# Editing a nanobody against a bacterial nucleotidyl transferase domain

This site on a bacterial polymerase nucleotidyl transferase domain-containing protein mixes aromatic rings and a proline with charged side chains and exposed backbone. A binder has to cover the nonpolar surface while compensating polar groups for the water it displaces. All structures here are predicted, and each binding outcome comes from scoring their interfaces, with nothing measured.

Target sequence: MVERIKLTELLKEFRTGLETVYGSQLKGLYLFGSYARGEQDEESDVDMLVVVNDFESYYAEIHRTGQLMSDLSLKYSVTLCEVFIKEADWRHGDTPFLMNVRSEAIAA

Starting nanobody (VHH): EVQLVESGGGLVQPGRSLTLSCAASGFTLSGLVAGWYRQAPGKQRELVAAILFTRIFYADSVKGRFTISRDNAKNSIYLQMNSLRPEDTALYYCAAEDLEDGGFYWGQGTQVTVSS

Predicted starting complex, target first:
């Protein structure tokens, strides 16, 4: 479990790192899951929704951010997890998983 | 034809177990967000559990009691529900969602009723 102050620092660094990778294609960053609900425990992941303009291959986005994810997870001693979503789907989609994420997401 | 078909629901006493199954046909579940959602009367549909590659997500209310799993060879997901409580009573839906194209599918649901 990461302390509130360290979570804020982690999210700030993550946002900065994503801005380096995506530039203007980064359209949003949201915390969801147990950390967004305040229900985290020692085994909880830090779950982040990464909204990008568009992509064709989900695996390519995982690869593009792999070093950033690894570096921050190690630095803060947490499992940092990301889910990518296209901006259009985030703005207008009413899909099963996104319905859940929308209900708890906090802008990071 | 694209389908998700749930099975395994029923009436059980509190403290007992059930296993739900969901089989996909017409498309492949691997690579999608596949999961279980439930809707109790008068409530909104909520996530119970989902799997995306190796990542598993659970509602806090079911952690430690429910386990989602995927069998790629059978193109199916399962929900093992242990230590069932009356508040687990709901219609349970299987769903699958493709984050690359935004497509998604719902099953028709299977009823789980936990009552003495």
């Amino acid at each position: 479990m990461v302390e509130r102050i360290k979570l804020t620092e982690l999210l700030k660094e993550f946002r900065t790192g994503l801005e380096t990778v995506y530039g203007s294609q980064l359209k949003g960053l949201y915390l969801f899951g147990s950390y967004a609900r305040g229900e985290q425990d020692e085994e909880s992941d830090v779950d982040m929704l990464v909204v990008v303009n568009d992509f064709e291959s989900y695996y390519a986005e995982i690869h593009r951010t792999g070093q950033l994810m690894s570096d921050l997870s190690l630095k803060y001693s947490v499992t940092l997890c990301e889910v990518f979503i296209k901006e259009a789907d985030w703005r207008h989609g009413d899909t099963p998983f996104l319905m859940n994420v929308r209900s708890e997401a906090i802008a990071a | 034809e694209v389908q998700l078909v749930e099975s395994g629901g029923g009436l059980v006493q509190p403290g007992r177990s059930l296993t739900l199954s969901c089989a996909a046909s017409g498309f492949t579940l691997s690579g999608l967000v596949a999961g279980w959602y439930r809707q109790a009367p008068g409530k909104q549909r909520e996530l119970v559990a989902a799997i995306l590659f190796t990542r598993i997500f659970y509602a806090d209310s079911v952690k430690g009691r429910f386990t989602i799993s995927r069998d790629n060879a059978k193109n199916s997901i399962y929900l093992q529900m242990n230590s069932l409580r009356p508040e687990d009573t709901a219609l349970y839906y299987c769903a699958a969602e493709d984050l690359e194209d935004g497509g998604f599918y719902w099953g028709q649901g299977t009823q789980v009723t936990v009552s003495s």

Numbering is sequential along each chain and follows no antibody scheme. Every edit is in the binder, and each candidate is compared with the reference, the best design so far.

## V33->I + E97->T + L99->V

V33 in CDR1 rests on target F97, and L99 in CDR3 on target Y58. Binder E97 lies along target T95, P96 and F97, hydrogen bonding to T95 and the F97 backbone. Computed binding goes down sharply, and the candidate cannot be placed reliably. Threonine may be too short for those bonds, but any of the three edits could be responsible.

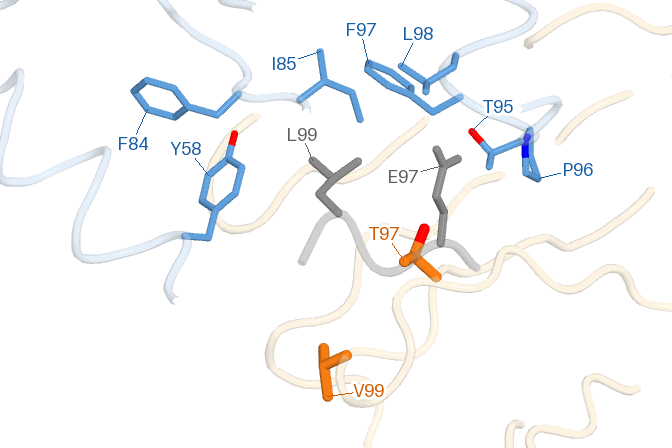
L99->V and E97->T overlaid on the reference pose near target Y58, T95 and F97, with old side chains gray, new ones orange and target residues blue. Each close-up shows one of several predicted models, with close polar atoms joined by dashes; a bond that most other predictions lack is treated as absent in the text.

## F53->L + R55->G

In CDR2, F53 touches target Y58, while R55 meets target C81 and forms salt bridges with target D45 and D47. This candidate is a far poorer predicted binder, with no dependable bound arrangement. Glycine removes a side chain and may loosen the loop, though its effect is not isolated.

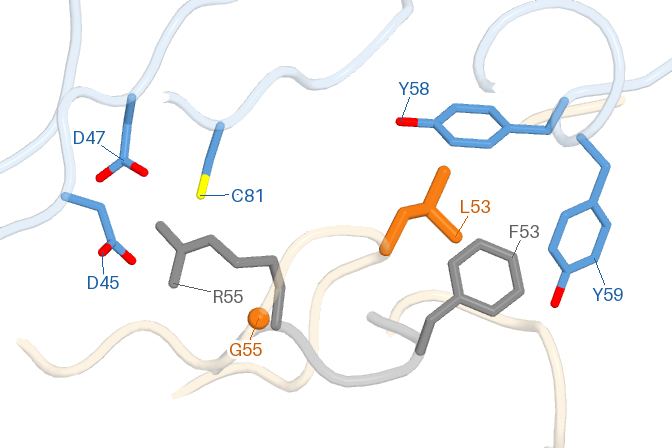
R55->G and F53->L overlaid on the reference pose beside target D45, D47, Y58 and C81.

## R55->H + F104->Y

R55 pairs with the two target aspartates, and F104 in CDR3 covers target T95 and P96. Computed binding goes up, and both edits enter the reference. H55 keeps only the contact with target C81, while Y104 covers the same residues as before. The salt bridges appear dispensable, but the contacts do not explain the gain.

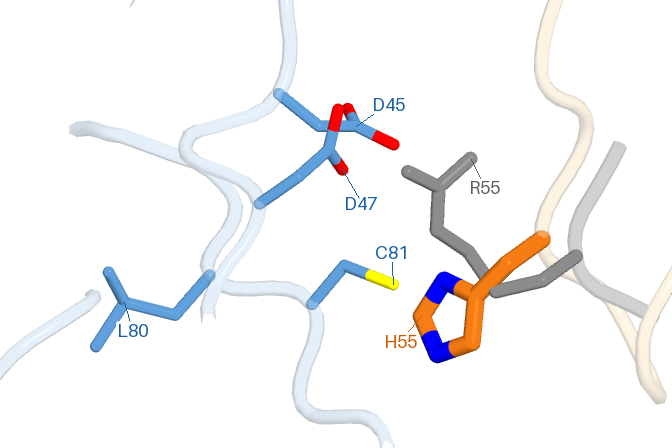
R55->H beside target D45, D47 and C81.

## F53->Q

In the new reference, F53 lies against Y58 and I62 on a target helix. The edit is predicted to be very damaging. Glutamine only grazes target Y58, suggesting that a polar amide replaces the ring's hydrophobic contact poorly.

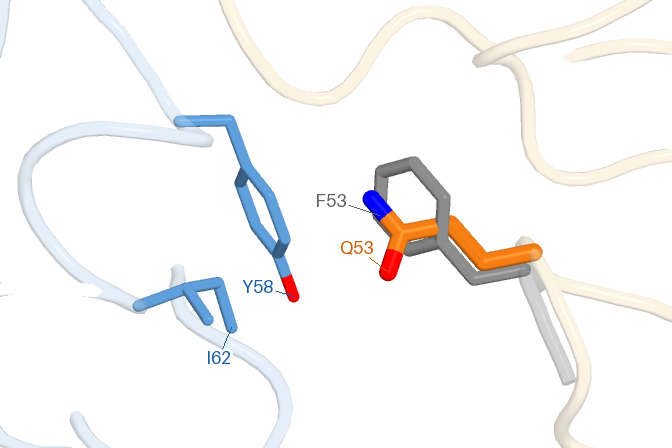
F53->Q with target Y58 and I62.

## A50->I + A95->F

A50 in CDR2 sits against target F97, and A95 in CDR3 against target P96. The candidate is far inferior by the score, and its placement is uncertain. One or both alanines probably occupy spaces too tight for a large side chain.

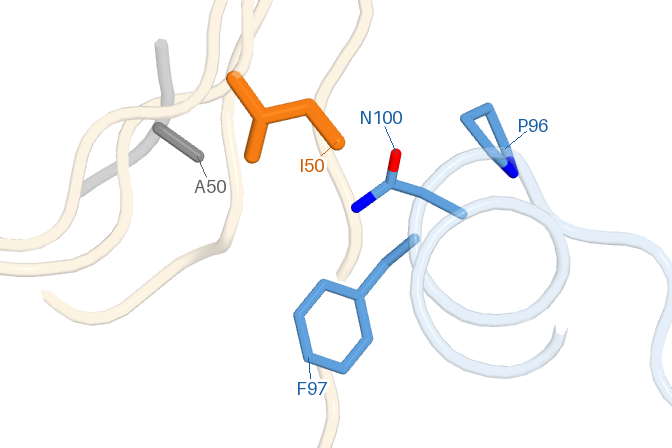
A50->I near target P96, F97 and N100.

## F53->T

Threonine replaces the ring that contacts target Y58 and I62. Computed binding goes down steeply. T53 touches target Y59 instead, binder H55 gains a hydrogen bond to target D45, and binder F57 trades target C81 for V83. These shifts apparently cannot offset the loss of a large nonpolar side chain.

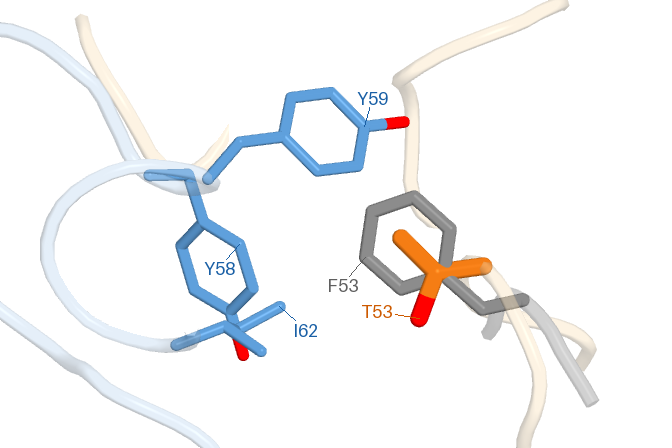
F53->T among target Y58, Y59 and I62.

## V33->F + E97->N + G102->Y

V33 contacts target F97, E97 bonds to target T95 and the F97 backbone, and G102 in CDR3 skims target D89 and T95. Together the edits are expected to hurt greatly. No convincing complex emerges. Crowding by the added rings and loss of the carboxylate are both plausible causes.

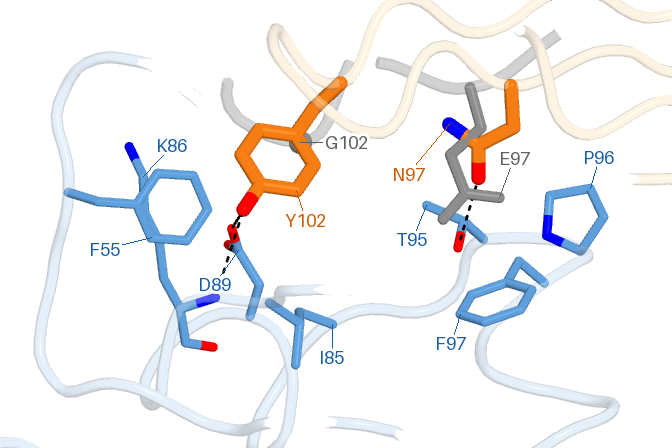
E97->N and G102->Y near target D89, T95 and F97.

## A95->M + Y104->L

A95 and Y104 both meet target P96, and Y104 also covers target T95. This is a much poorer predicted binder, whose position on the target is unresolved. Methionine may crowd the proline, or leucine may lack the flat face that lets an aromatic ring lie against it.

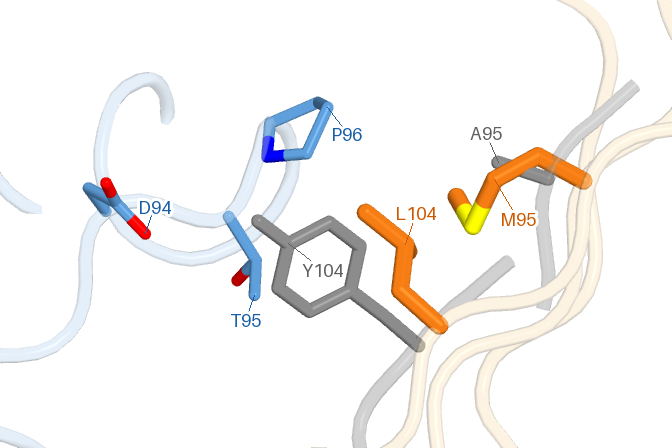
Y104->L and A95->M around target D94, T95 and P96.

## E97->D

E97 hydrogen bonds to target T95 and the backbone of target F97, and the edit shortens it by one methylene. This is predicted to be advantageous and is carried forward. D97 keeps both bonds and adds a contact with target P96. The shorter acid probably fits more snugly, with less flexibility to lose on binding.

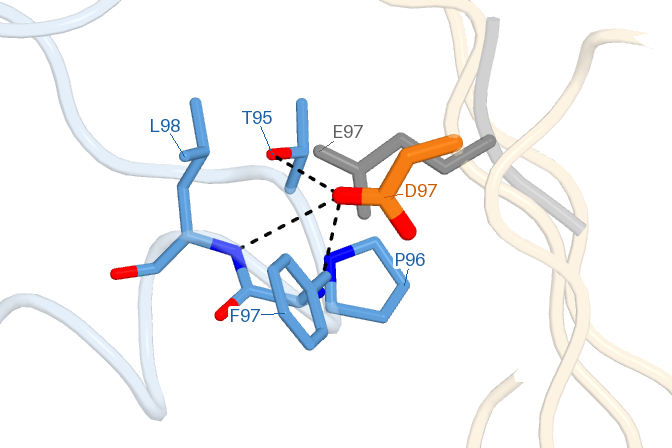
E97->D against target T95, P96 and F97.

## L32->K + F53->L + H55->K

L32 in CDR1 has no consistent target contact, F53 touches target Y58 and I62, and H55 touches target C81. Computed binding goes down. K32 also lacks a steady partner, L53 meets target Y58 and Y59, and K55 forms salt bridges with target D45 and D47. Binder F57 loses target D47 and C81. The new charge pairs do not secure a gain, and the cause of the drop is unclear.

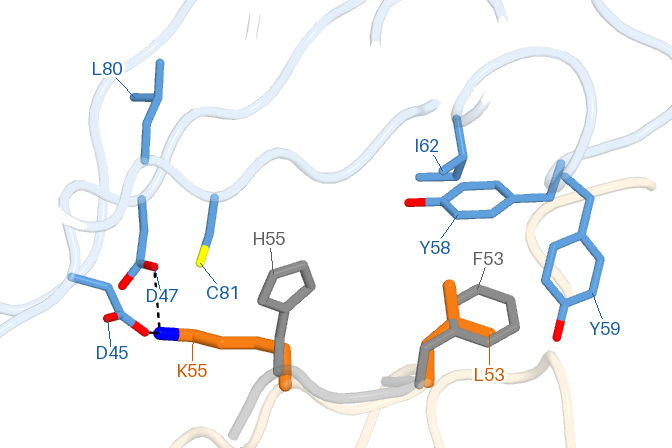
H55->K and F53->L with target D45, D47, Y58 and Y59.

## D97->Y

D97 is the acid hydrogen bonded to the target stretch from T95 to F97. Tyrosine is predicted to be severely damaging and leaves no trustworthy bound model. Its ring probably neither fits the space nor reproduces the carboxylate's bonds.

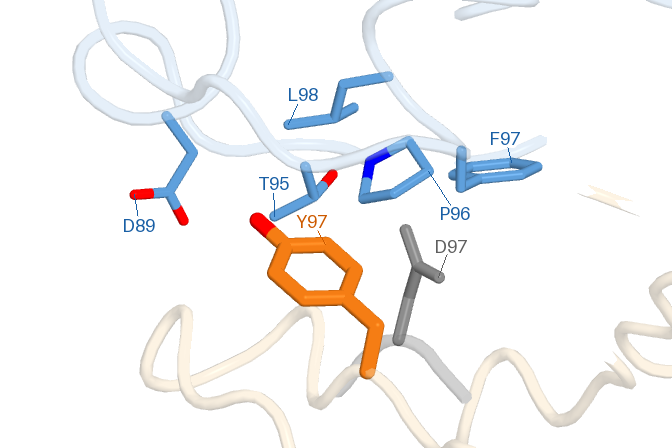
D97->Y beside target T95, P96 and F97.

## F53->L

Here the only residue edited is F53, which lies on target Y58 and I62. Leucine is predicted to be tolerated, scoring about the same, and the reference stays. L53 contacts target Y58 and Y59. Given the glutamine and threonine results, nonpolar bulk seems to matter more than aromaticity. Suspicion for the earlier drops involving L53 therefore shifts to the accompanying edits.

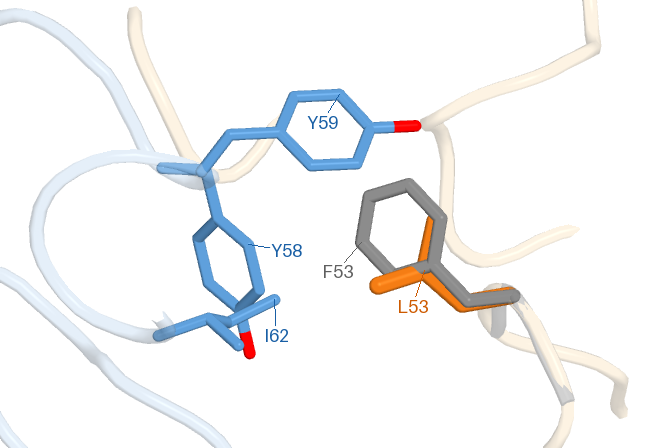
F53->L against target Y58, Y59 and I62.

## D97->W + E100->H

D97 bonds to target T95 and F97. E100, also in CDR3, lies on target S57 and Y58, hydrogen bonds to that tyrosine's backbone, and uses its own backbone to bond to target K86. The candidate is far inferior by the score and has no well-defined binding mode. As with tyrosine, bulk at 97 may be enough to explain this, although both acids are lost.

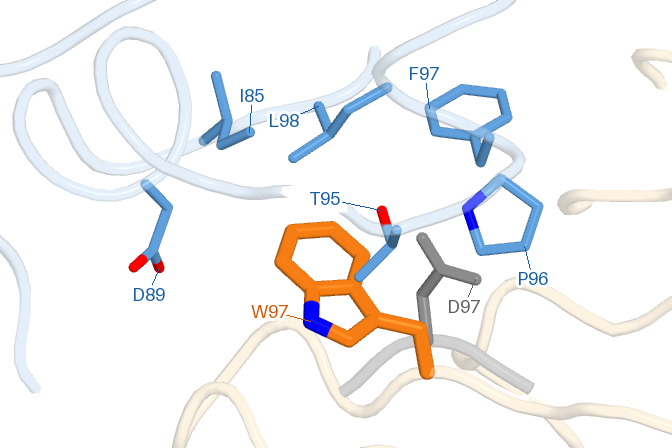
D97->W near target I85, T95 and F97.

## E100->D

This edit shortens the acid that reaches target S57 and Y58. It is expected to hurt. D100 retains the hydrogen bonds to target Y58 and K86 but loses the contact with target S57. Unlike position 97, this one seems to benefit from glutamate's reach.

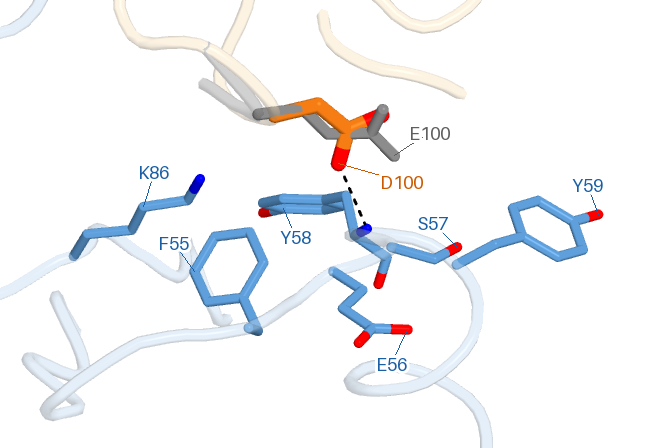
E100->D with target S57, Y58 and K86.

## S30->E + F53->L + H55->K

S30 in CDR1 makes no lasting target contact, while F53 meets target Y58 and I62, and H55 meets target C81. Computed binding is essentially unchanged, so the reference stands. E30 finds no steady partner, L53 touches target Y58 and Y59, and K55 again bridges to target D45 and D47. Binder F57 loses target C81 but keeps D47. The two K55 candidates differ only in CDR1, so either L32->K is a liability or S30->E compensates for one, presumably indirectly.

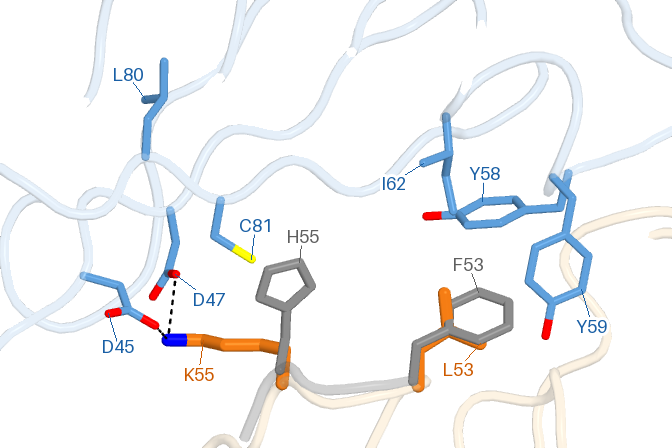
H55->K and F53->L near target D45, D47, Y58 and C81.

## F53->L + Y58->R + D101->T

F53 rests on target Y58 and I62. The binder's own Y58, in CDR2, only brushes target R37, and D101 in CDR3 brushes target K86. This candidate is a better predicted binder and becomes the reference. L53 now contacts target Y59, R58 still grazes target R37, and T101 lightly touches target K86 and D89. Binder F57 gains target V83. That packing may contribute, as may removing an acid near target D89, but no single edit can be credited.

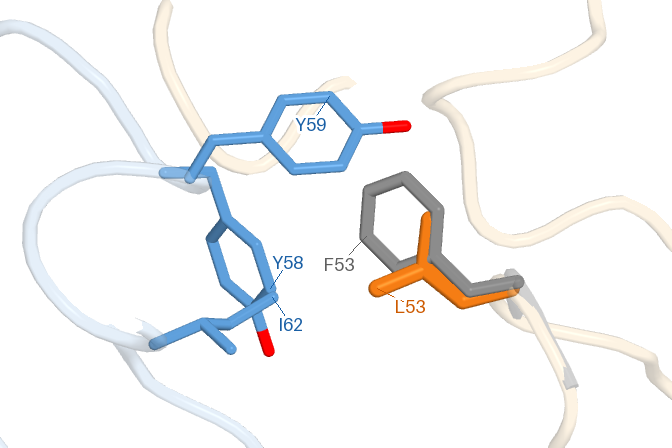
F53->L beside target Y58, Y59 and I62.

## F57->D + L99->V + Y104->H

F57 in CDR2 nestles among target F32, D47, C81, V83 and F97. L99 touches target Y58, and Y104 covers target T95 and P96. Computed binding goes down heavily, with no reliable complex. Placing an acid in a mostly nonpolar patch beside target D47 is a likely cause, although the other edits also reduce hydrophobic surface.

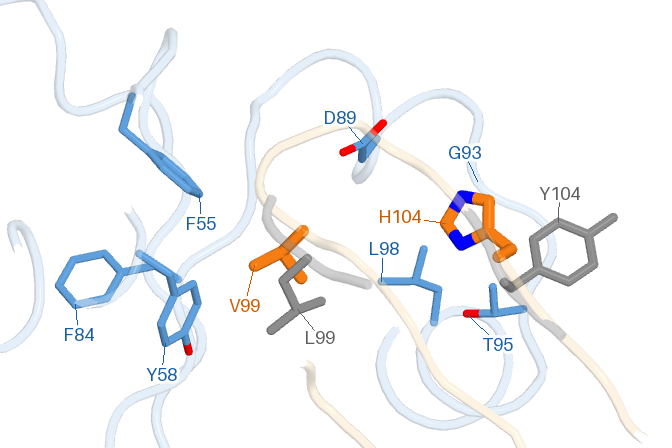
L99->V and Y104->H near target Y58, F84 and T95.

## L52->I

L52 in CDR2 contacts both target Y58 and V83. Its isomer is predicted to be strongly damaging. I52 keeps target Y58 but loses V83, while binder L53 gains target I62 and binder Y104 bonds to target D94. Branching closer to the backbone may spoil the fit, though the drop is large for so modest a change in contacts.

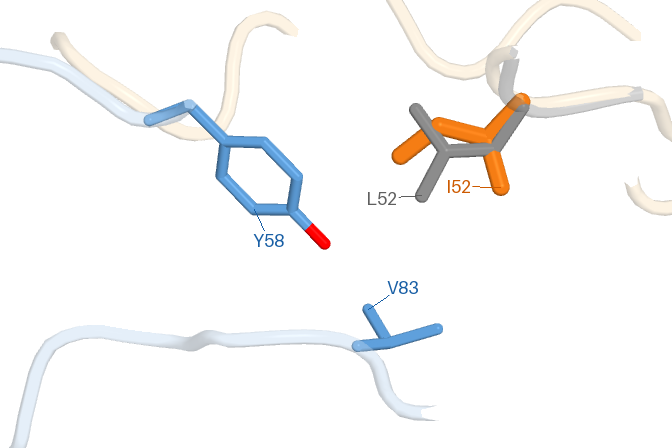
L52->I with target Y58 and V83.

## L53->G + E100->D + Y104->F

L53 touches target Y59, E100 reaches target S57 and Y58, and Y104 lies over target T95 and P96. The combination is expected to hurt badly. G53 has no stable contact, D100 again loses target S57, and F104 keeps the tyrosine's partners. Binder L52 and F57 both lose target V83, while H55 gains a hydrogen bond to target D45. Glycine plausibly unsettles CDR2, adding to the cost seen for E100->D alone.

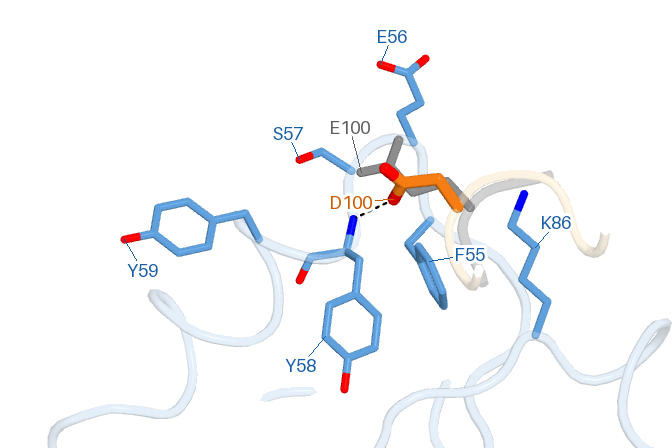
E100->D beside target S57, Y58 and K86.

## The final design and what the target favors

The best design overall carries F53->L + R55->H + Y58->R + E97->D + D101->T + F104->Y. It is a far better predicted binder than the start, and its interface is modelled with confidence.

Final sequence: EVQLVESGGGLVQPGRSLTLSCAASGFTLSGLVAGWYRQAPGKQRELVAAILLTHIFRADSVKGRFTISRDNAKNSIYLQMNSLRPEDTALYYCAADDLETGGYYWGQGTQVTVSS

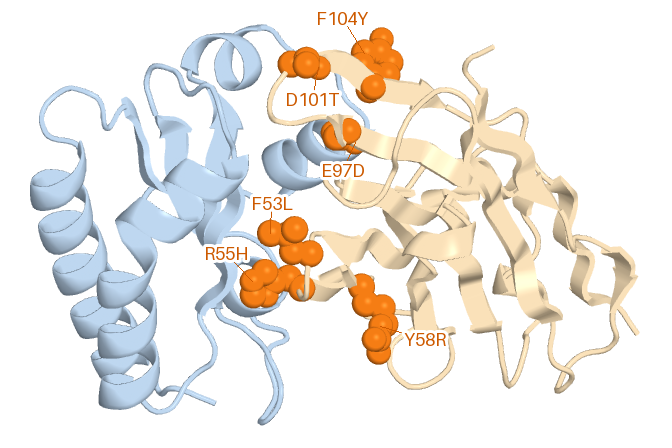
The whole final complex, with the target pale blue, the binder pale orange and side chains that differ from the start as orange spheres.

Around target T95, P96 and F97, the predictions favor a short acid at binder position 97, the only improvement traced to a single edit. Binder V33, Y37, A50, A95, Y104 and W106 also cover this stretch. Keeping 33, 50 and 95 small and a tyrosine or phenylalanine at 104 looks prudent, though that evidence comes from combined edits.

Along the target helix bearing Y58 and the strand bearing V83, they favor leucine at binder position 52, leucine or phenylalanine at 53, and glutamate at 100. Binder F57 and L99 supply further nonpolar contact, but neither is tested alone. Histidine suffices at 55, where salt bridges show no clear predicted benefit. In the unedited framework, D60 and K63 pair with target R37 and D41, respectively.

The predictions argue against large rings at binder position 97, small or polar residues at 53, isoleucine at 52, a shorter acid at 100 and, less certainly, glycine at 55 or an acid at 57.